Target, a carrier domain-containing protein: MSNEQSDDLMSVISEVFAPLEVSRDSTFDDLTADSVSLLRLMVAIQSKFDVDLDVVDMFTVGNVGELIDLVEGRMAHRGVAST

Starting minibinder, 94 residues: SIITPREREGIIAFIEDLVAGLLREIRANAVSPELLARYEAEKPPLEAQGDGYLAQIRSGEIGDRESVTEAMRALLVRGREILAEVKRRRAASN

A model of the two together, with the target as the first chain:
């Protein structure tokens, strides 16, 4: 369940930054992310997983793994705990 | 809570890069006189929106996390609309 969602989330991130190799340790600097590609990533995550992200969230996380953890946390609490 | 100076510099750089990137996307897809006219009409309001937020953030007029998030949300909504429109236009060309 969460493993499967975590793999799906990594697949979405990898697709945005293809053909670059993406791991949990990858930083957005490593991926040469510009603002449009970050926007595309945020849109893709919201579309697939129905989770909101803001630019401030992207500056809070230090790498892909932290982004995945943040998104998964929000999926677990969506409509119940916060907002 | 107040955004840190480091966060502020990152947000400023993000806004500058986003506006430039969105304009590049629209311009790159402006392959007809009609589409070029749309680019020219959409450029000033997008630049004004970005410049307005940059001025407020640089001056410290807005600096709390909630106000910065609200400003960024508005800009991201516009960005999503633009990318969706560019995608529709590309699909129509094929």
């Amino acid at each position: 369940m969460s493993n499967e969602q975590s793999d799906d989330l990594m697949s979405v991130i990898s697709e945005v930054f293809a053909p670059l190799e993406v791991s949990r340790d990858s930083t957005f600097d490593d991926l040469t992310a510009d603002s449009v590609s970050l926007l595309r990533l945020m849109v893709a995550i919201q579309s697939k997983f129905d989770v909101d992200l803001d630019v401030v969230d992207m500056f809070t996380v230090g790498n892909v793994g932290e982004l995945i953890d943040l998104v998964e946390g929000r999926m677990a609490h969506r409509g119940v705990a916060s907002t | 809570s107040i955004i840190t100076p480091r966060e502020r510099e990152g947000i400023i750089a993000f806004i500058e890069d986003l506006v430039a990137g969105l304009l590049r996307e629209i311009r790159a897809n402006a392959v007809s006189p009609e589409l070029l006219a749309r680019y020219e009409a959409e450029k000033p309001p997008l630049e004004a929106q970005g410049d307005g937020y940059l001025a407020q953030i640089r001056s410290g007029e807005i600096g709390d996390r909630e106000s910065v998030t609200e400003a960024m949300r508005a800009l991201l909504v516009r960005g999503r609309e633009i990318l969706a429109e560019v995608k529709r236009r590309r699909a129509a060309s094929n």

The site is mostly helical, with the target's hydrophobic Val36, Leu39, Met42, Val55 and Phe59 lying among its polar Asp34, Ser35, Arg40 and Asp54. The binder meets it with helices 1 and 3. All structures and binding outcomes here are computed predictions, so experiments could give different answers.

The first mutant has arginine in place of Asp17, on helix 1, and predicted binding is sharply reduced. Aspartate hydrogen-bonds to the backbone and side chain of target Ser35, despite the like charge of target Asp34 nearby. Arginine gives no reliable pose, probably because it cannot accept those bonds.

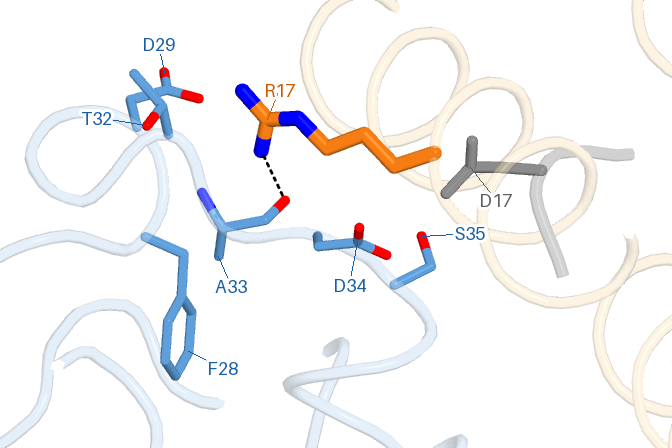
Arginine (orange) in place of Asp17 (gray), with target residues including Asp34 and Ser35 in blue. These views use one predicted model apiece and draw its polar contacts as dashes; the text goes by what most predictions agree on, which may be fewer bonds.

Isoleucine in place of Met72, on helix 3, leaves predicted binding about unchanged. Both hydrophobic side chains rest against target Val55. The binder shifts, gaining contacts with target Val56 and Thr60 while losing others, including the salt bridge from its Glu25 to target Arg40.

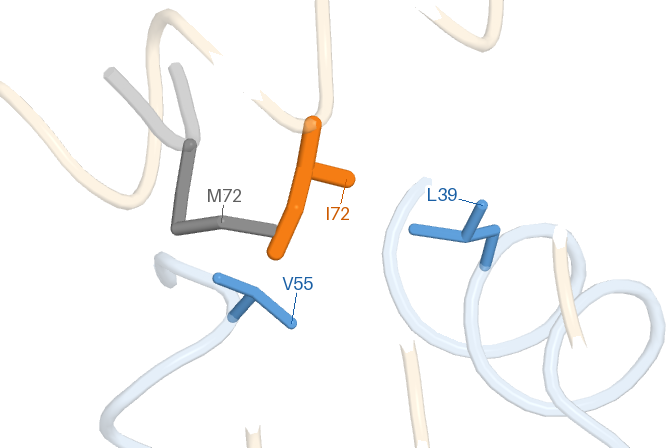
Isoleucine in place of Met72, with target Leu39 and Val55.

With lysine in place of Glu25, on helix 1, computed binding holds roughly steady. The pose moves, and packing against target Val36 replaces the salt bridge to target Arg40, which suggests that the bridge is dispensable.

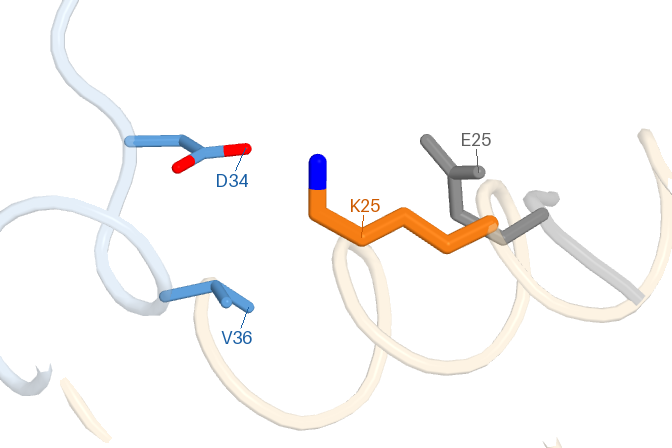
Lysine in place of Glu25 near target Asp34 and Val36, with the old binder overlaid on the new pose.

Tyrosine in place of Arg65, on helix 3, is expected to hurt badly. The arginine only grazes target Val56, so its contacts do not explain why the mutant has no dependable pose.

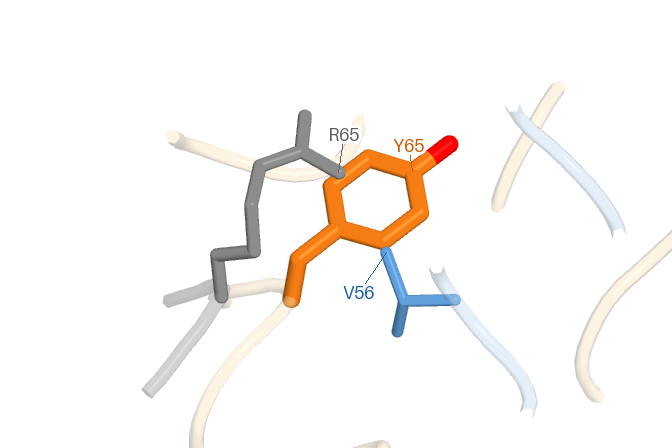
Tyrosine in place of Arg65, overlaid on the earlier pose beside target Val56.

Tryptophan in place of Arg65 sends computed binding far down. Again the binder cannot be placed with confidence. Both aromatic mutants hint that this position prefers a flexible, positively charged side chain.

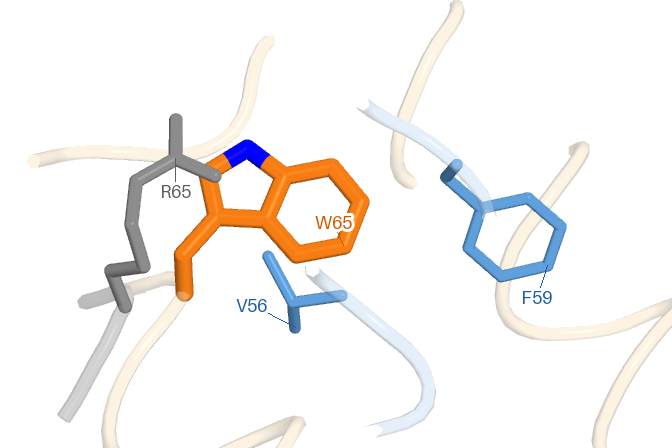
Tryptophan in place of Arg65, overlaid on the earlier pose beside target Val56 and Phe59.

A mutant with tyrosine in place of Asp17 is expected to be a much weaker binder. Its pose is uncertain, as with arginine here, suggesting that hydrogen bonding to target Ser35 calls for a short acceptor.

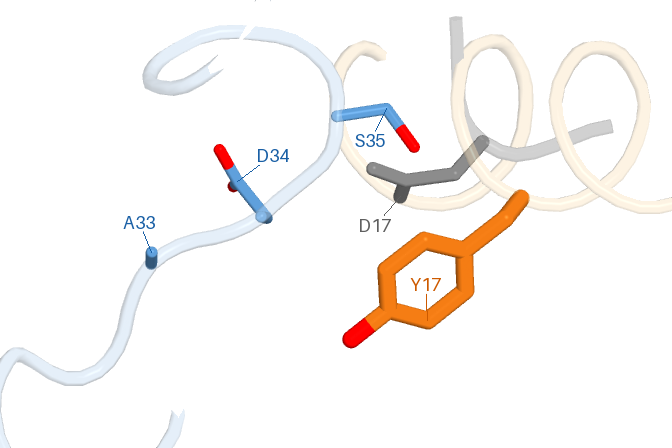
Tyrosine in place of Asp17, with target Ala33, Asp34 and Ser35.

With tyrosine in place of Met72, the modelled interface deteriorates severely. No trustworthy pose emerges, perhaps because the space by target Val55 admits methionine or isoleucine but not a large, rigid ring.

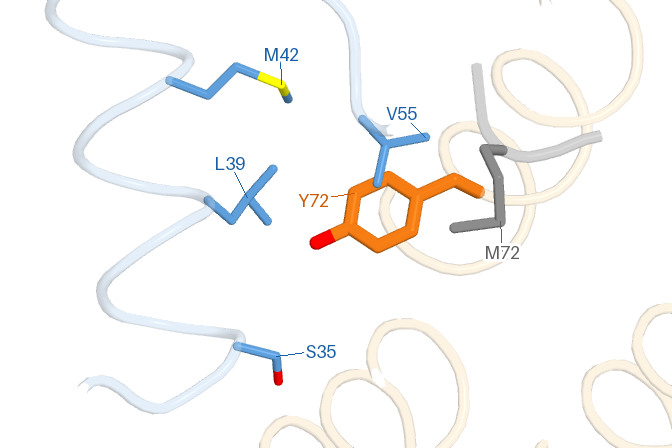
Tyrosine in place of Met72, with target Ser35, Leu39, Met42 and Val55.

Leucine in place of Arg73, on helix 3, improves predicted binding. Arginine has no lasting contact, whereas leucine lies against target Met42, a plausible hydrophobic match. The pose shifts: binder Phe14 and Leu18 reach target Leu39, and binder Arg65 forms a salt bridge with target Asp54, though the bridge to target Arg40 is lost. This mutant becomes the parent sequence, against which further mutations are judged.

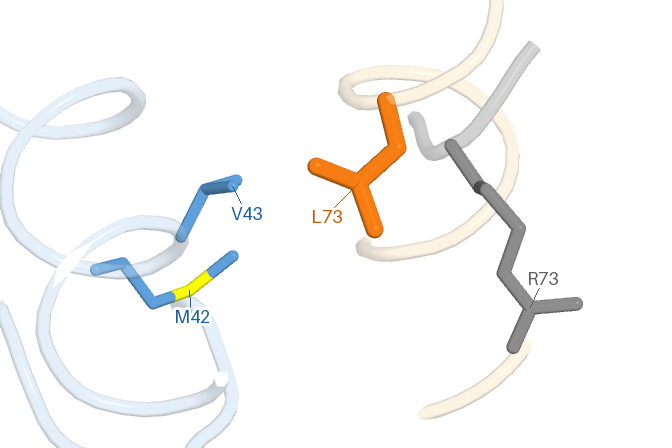
Leucine in place of Arg73 near target Met42 and Val43, with the old binder overlaid on the new pose.

Computed binding drops steeply with phenylalanine in place of Leu22, on helix 1. Leucine sits against target Val36, while the mutant finds no convincing pose. The ring may be too bulky for that contact.

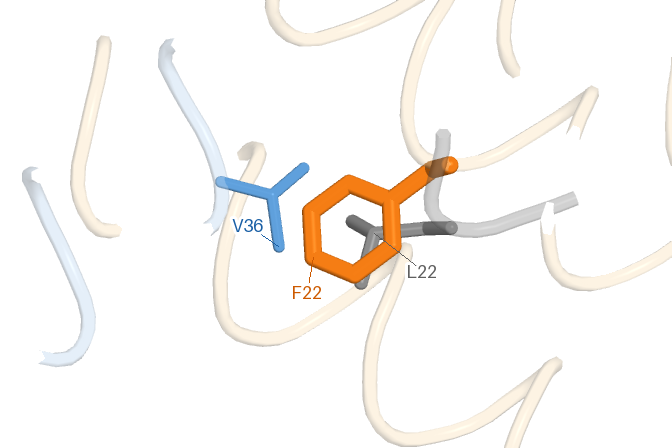
Phenylalanine in place of Leu22, with target Val36.

Tyrosine in place of Val68, on helix 3, greatly reduces predicted binding. Either residue only brushes target Val55, but binder Phe14 loses its packing there. The ring may disturb neighbouring side chains, although the contacts hardly account for so large an effect.

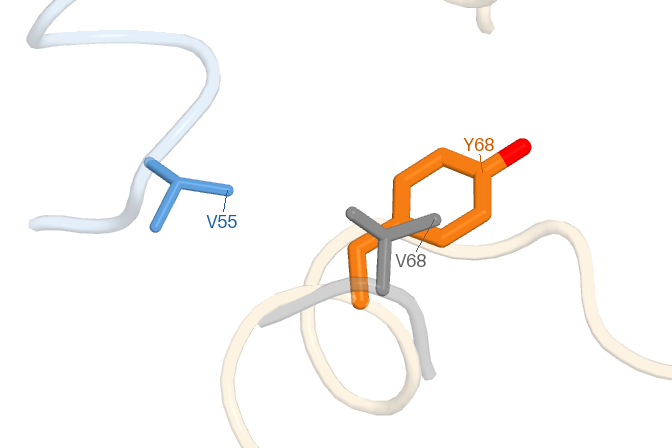
Tyrosine in place of Val68, with target Val55.

Predicted binding is essentially unchanged by serine in place of Thr69, on helix 3. Threonine packs against target Asp54 and hydrogen-bonds to the backbone of target Val55. Serine merely skims both, so those interactions seem to contribute little in this parent sequence.

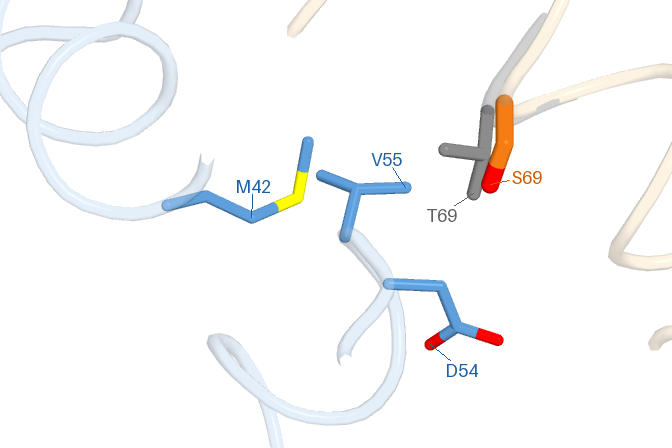
Serine in place of Thr69, with target Met42, Asp54 and Val55.

Histidine in place of Glu25 is expected to hurt considerably. It packs more closely against target Val36 than glutamate does, and binder Arg24 gains a salt bridge to target Asp34. These gains leave the result unexplained.

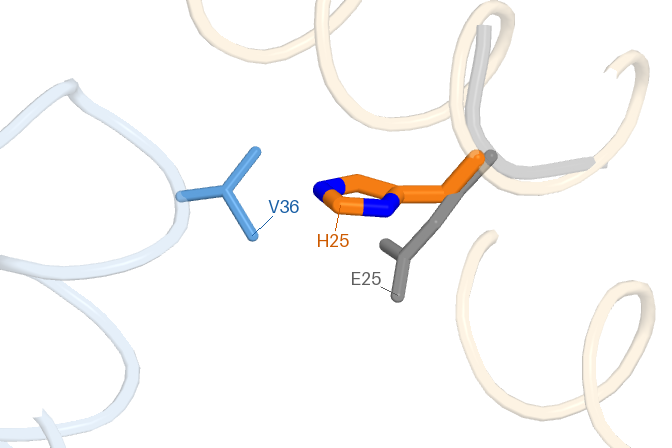
Histidine in place of Glu25, with target Val36.

Valine in place of Leu76, on helix 3, makes the modelled interface deteriorate drastically. Leucine leans on target Leu39, and the mutant has no reliable pose. Valine is shorter and less suited to a helix, and either property could be responsible.

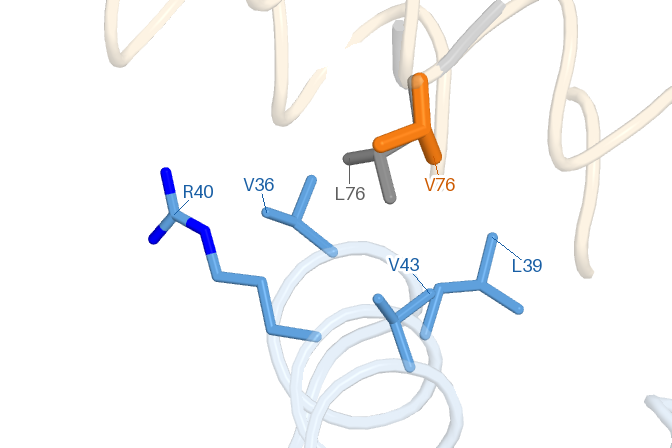
Valine in place of Leu76, with target Val36, Leu39, Arg40 and Val43.

With alanine in place of Ile11, on helix 1, computed binding goes up. Contact with target Phe59 becomes faint, but binder Arg24 pairs with target Asp34 and binder Thr69 reaches target Met42. The smaller side chain may let the helices settle more comfortably. The mutation joins Leu73 in the parent sequence.

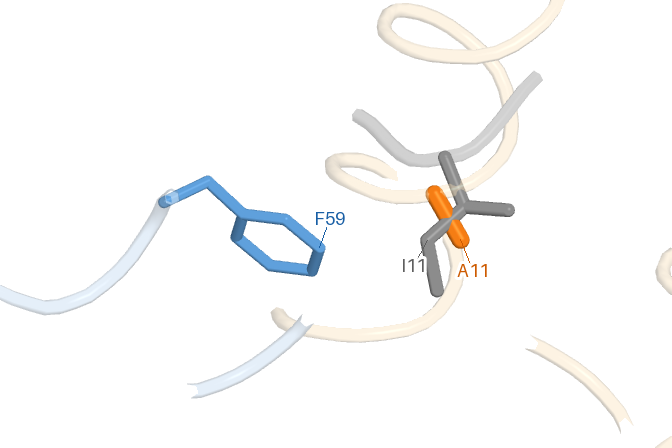
Alanine in place of Ile11, with target Phe59.

On this parent sequence, tyrosine in place of Met72 strongly reduces predicted binding. Methionine packs against target Leu39 and Val55, while tyrosine hydrogen-bonds to target Ser35 and meets target Phe59. In the shifted pose, binder Phe14 loses its hold on target Ser35 and Val55, suggesting that the new ring displaces it.

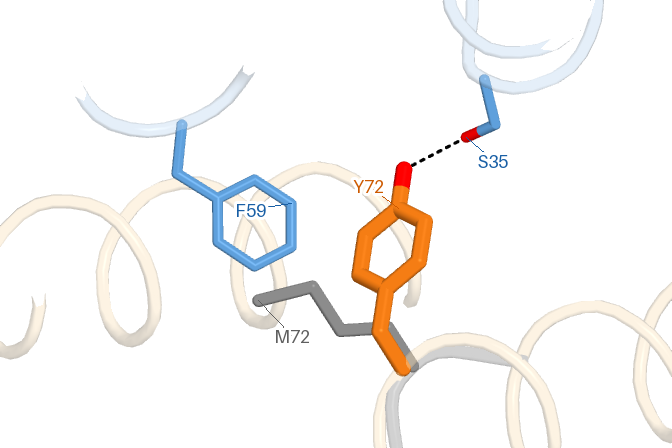
Tyrosine in place of Met72 near target Ser35 and Phe59, with the old binder overlaid on the new pose.

Lysine in place of Thr69 is expected to give a weaker binder. It gains a salt bridge to target Asp52 and hydrogen bonds to target Gln46 and the backbone of target Leu53. However, it leaves target Val55, and binder Leu73 comes off target Met42. Since serine loosens the contact with target Val55 harmlessly, the lost leucine packing seems the likelier cause.

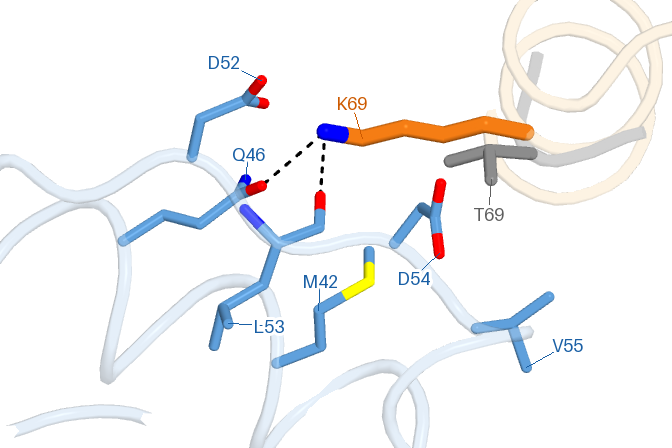
Lysine in place of Thr69, with target Met42, Gln46 and Asp52 through Val55.

Computed binding falls a long way with arginine in place of Leu18, on helix 1. Leucine nestles against target Ser35, Val36 and Leu39. The mutant cannot be placed reliably, probably because burying a charge on this largely nonpolar patch is costly.

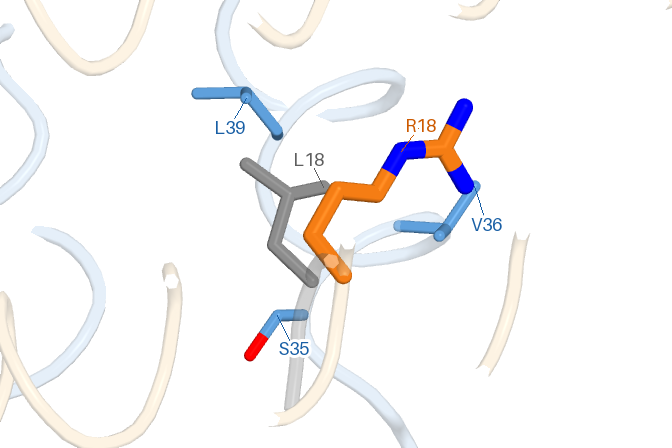
Arginine in place of Leu18, overlaid on the earlier pose beside target Ser35, Val36 and Leu39.

The modelled interface improves with alanine in place of Met72. Alanine keeps the contact with target Leu39, while binder Val68 takes over the packing against target Val55. With isoleucine neutral and tyrosine harmful, a small residue here plausibly allows a closer fit. This mutation is kept.

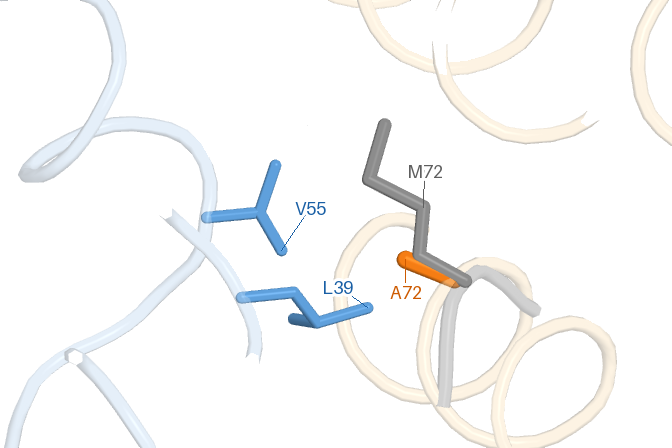
Alanine in place of Met72, with target Leu39 and Val55.

The best design carries Ala11, Ala72 and Leu73, and is expected to be a far stronger binder than the start: SIITPREREGAIAFIEDLVAGLLREIRANAVSPELLARYEAEKPPLEAQGDGYLAQIRSGEIGDRESVTEAALALLVRGREILAEVKRRRAASN

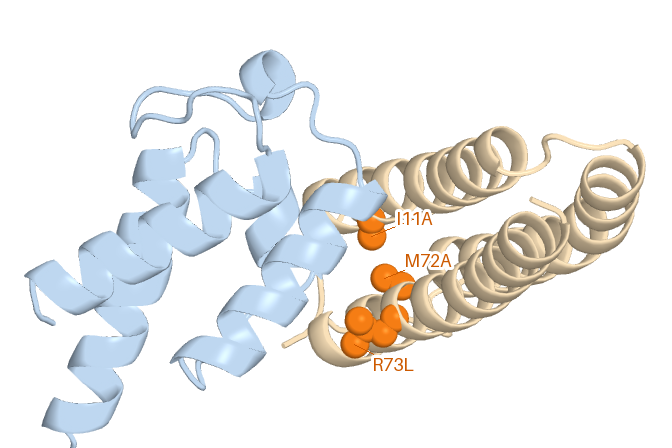
The final complex, with the target pale blue, the binder pale orange and side chains that differ from the start as orange spheres.

For this target, the predictions favor a hydrophobic face of carefully sized side chains, bordered by polar contacts. In the confidently modelled final interface, binder Phe14 spans target Ser35, Leu38, Val55 and Phe59, while leucines at binder positions 18, 22, 73 and 76 cover target Val36, Leu39 and Met42. Alanine is preferred at binder positions 11 and 72, where it ends up against target Phe59 and Leu39 respectively.

Among the polar positions, the predictions favor keeping binder Asp17 as a short hydrogen-bond acceptor for target Ser35, and binder Arg65, which pairs with target Asp54 and Asp57. Binder position 25 tolerates lysine and position 69 tolerates serine, in the backgrounds tried. The predictions argue against aromatic rings at binder positions 17, 22, 65, 68 and 72, positive charge at 17, 18 and 69, histidine at 25, and shortening Leu76 to valine.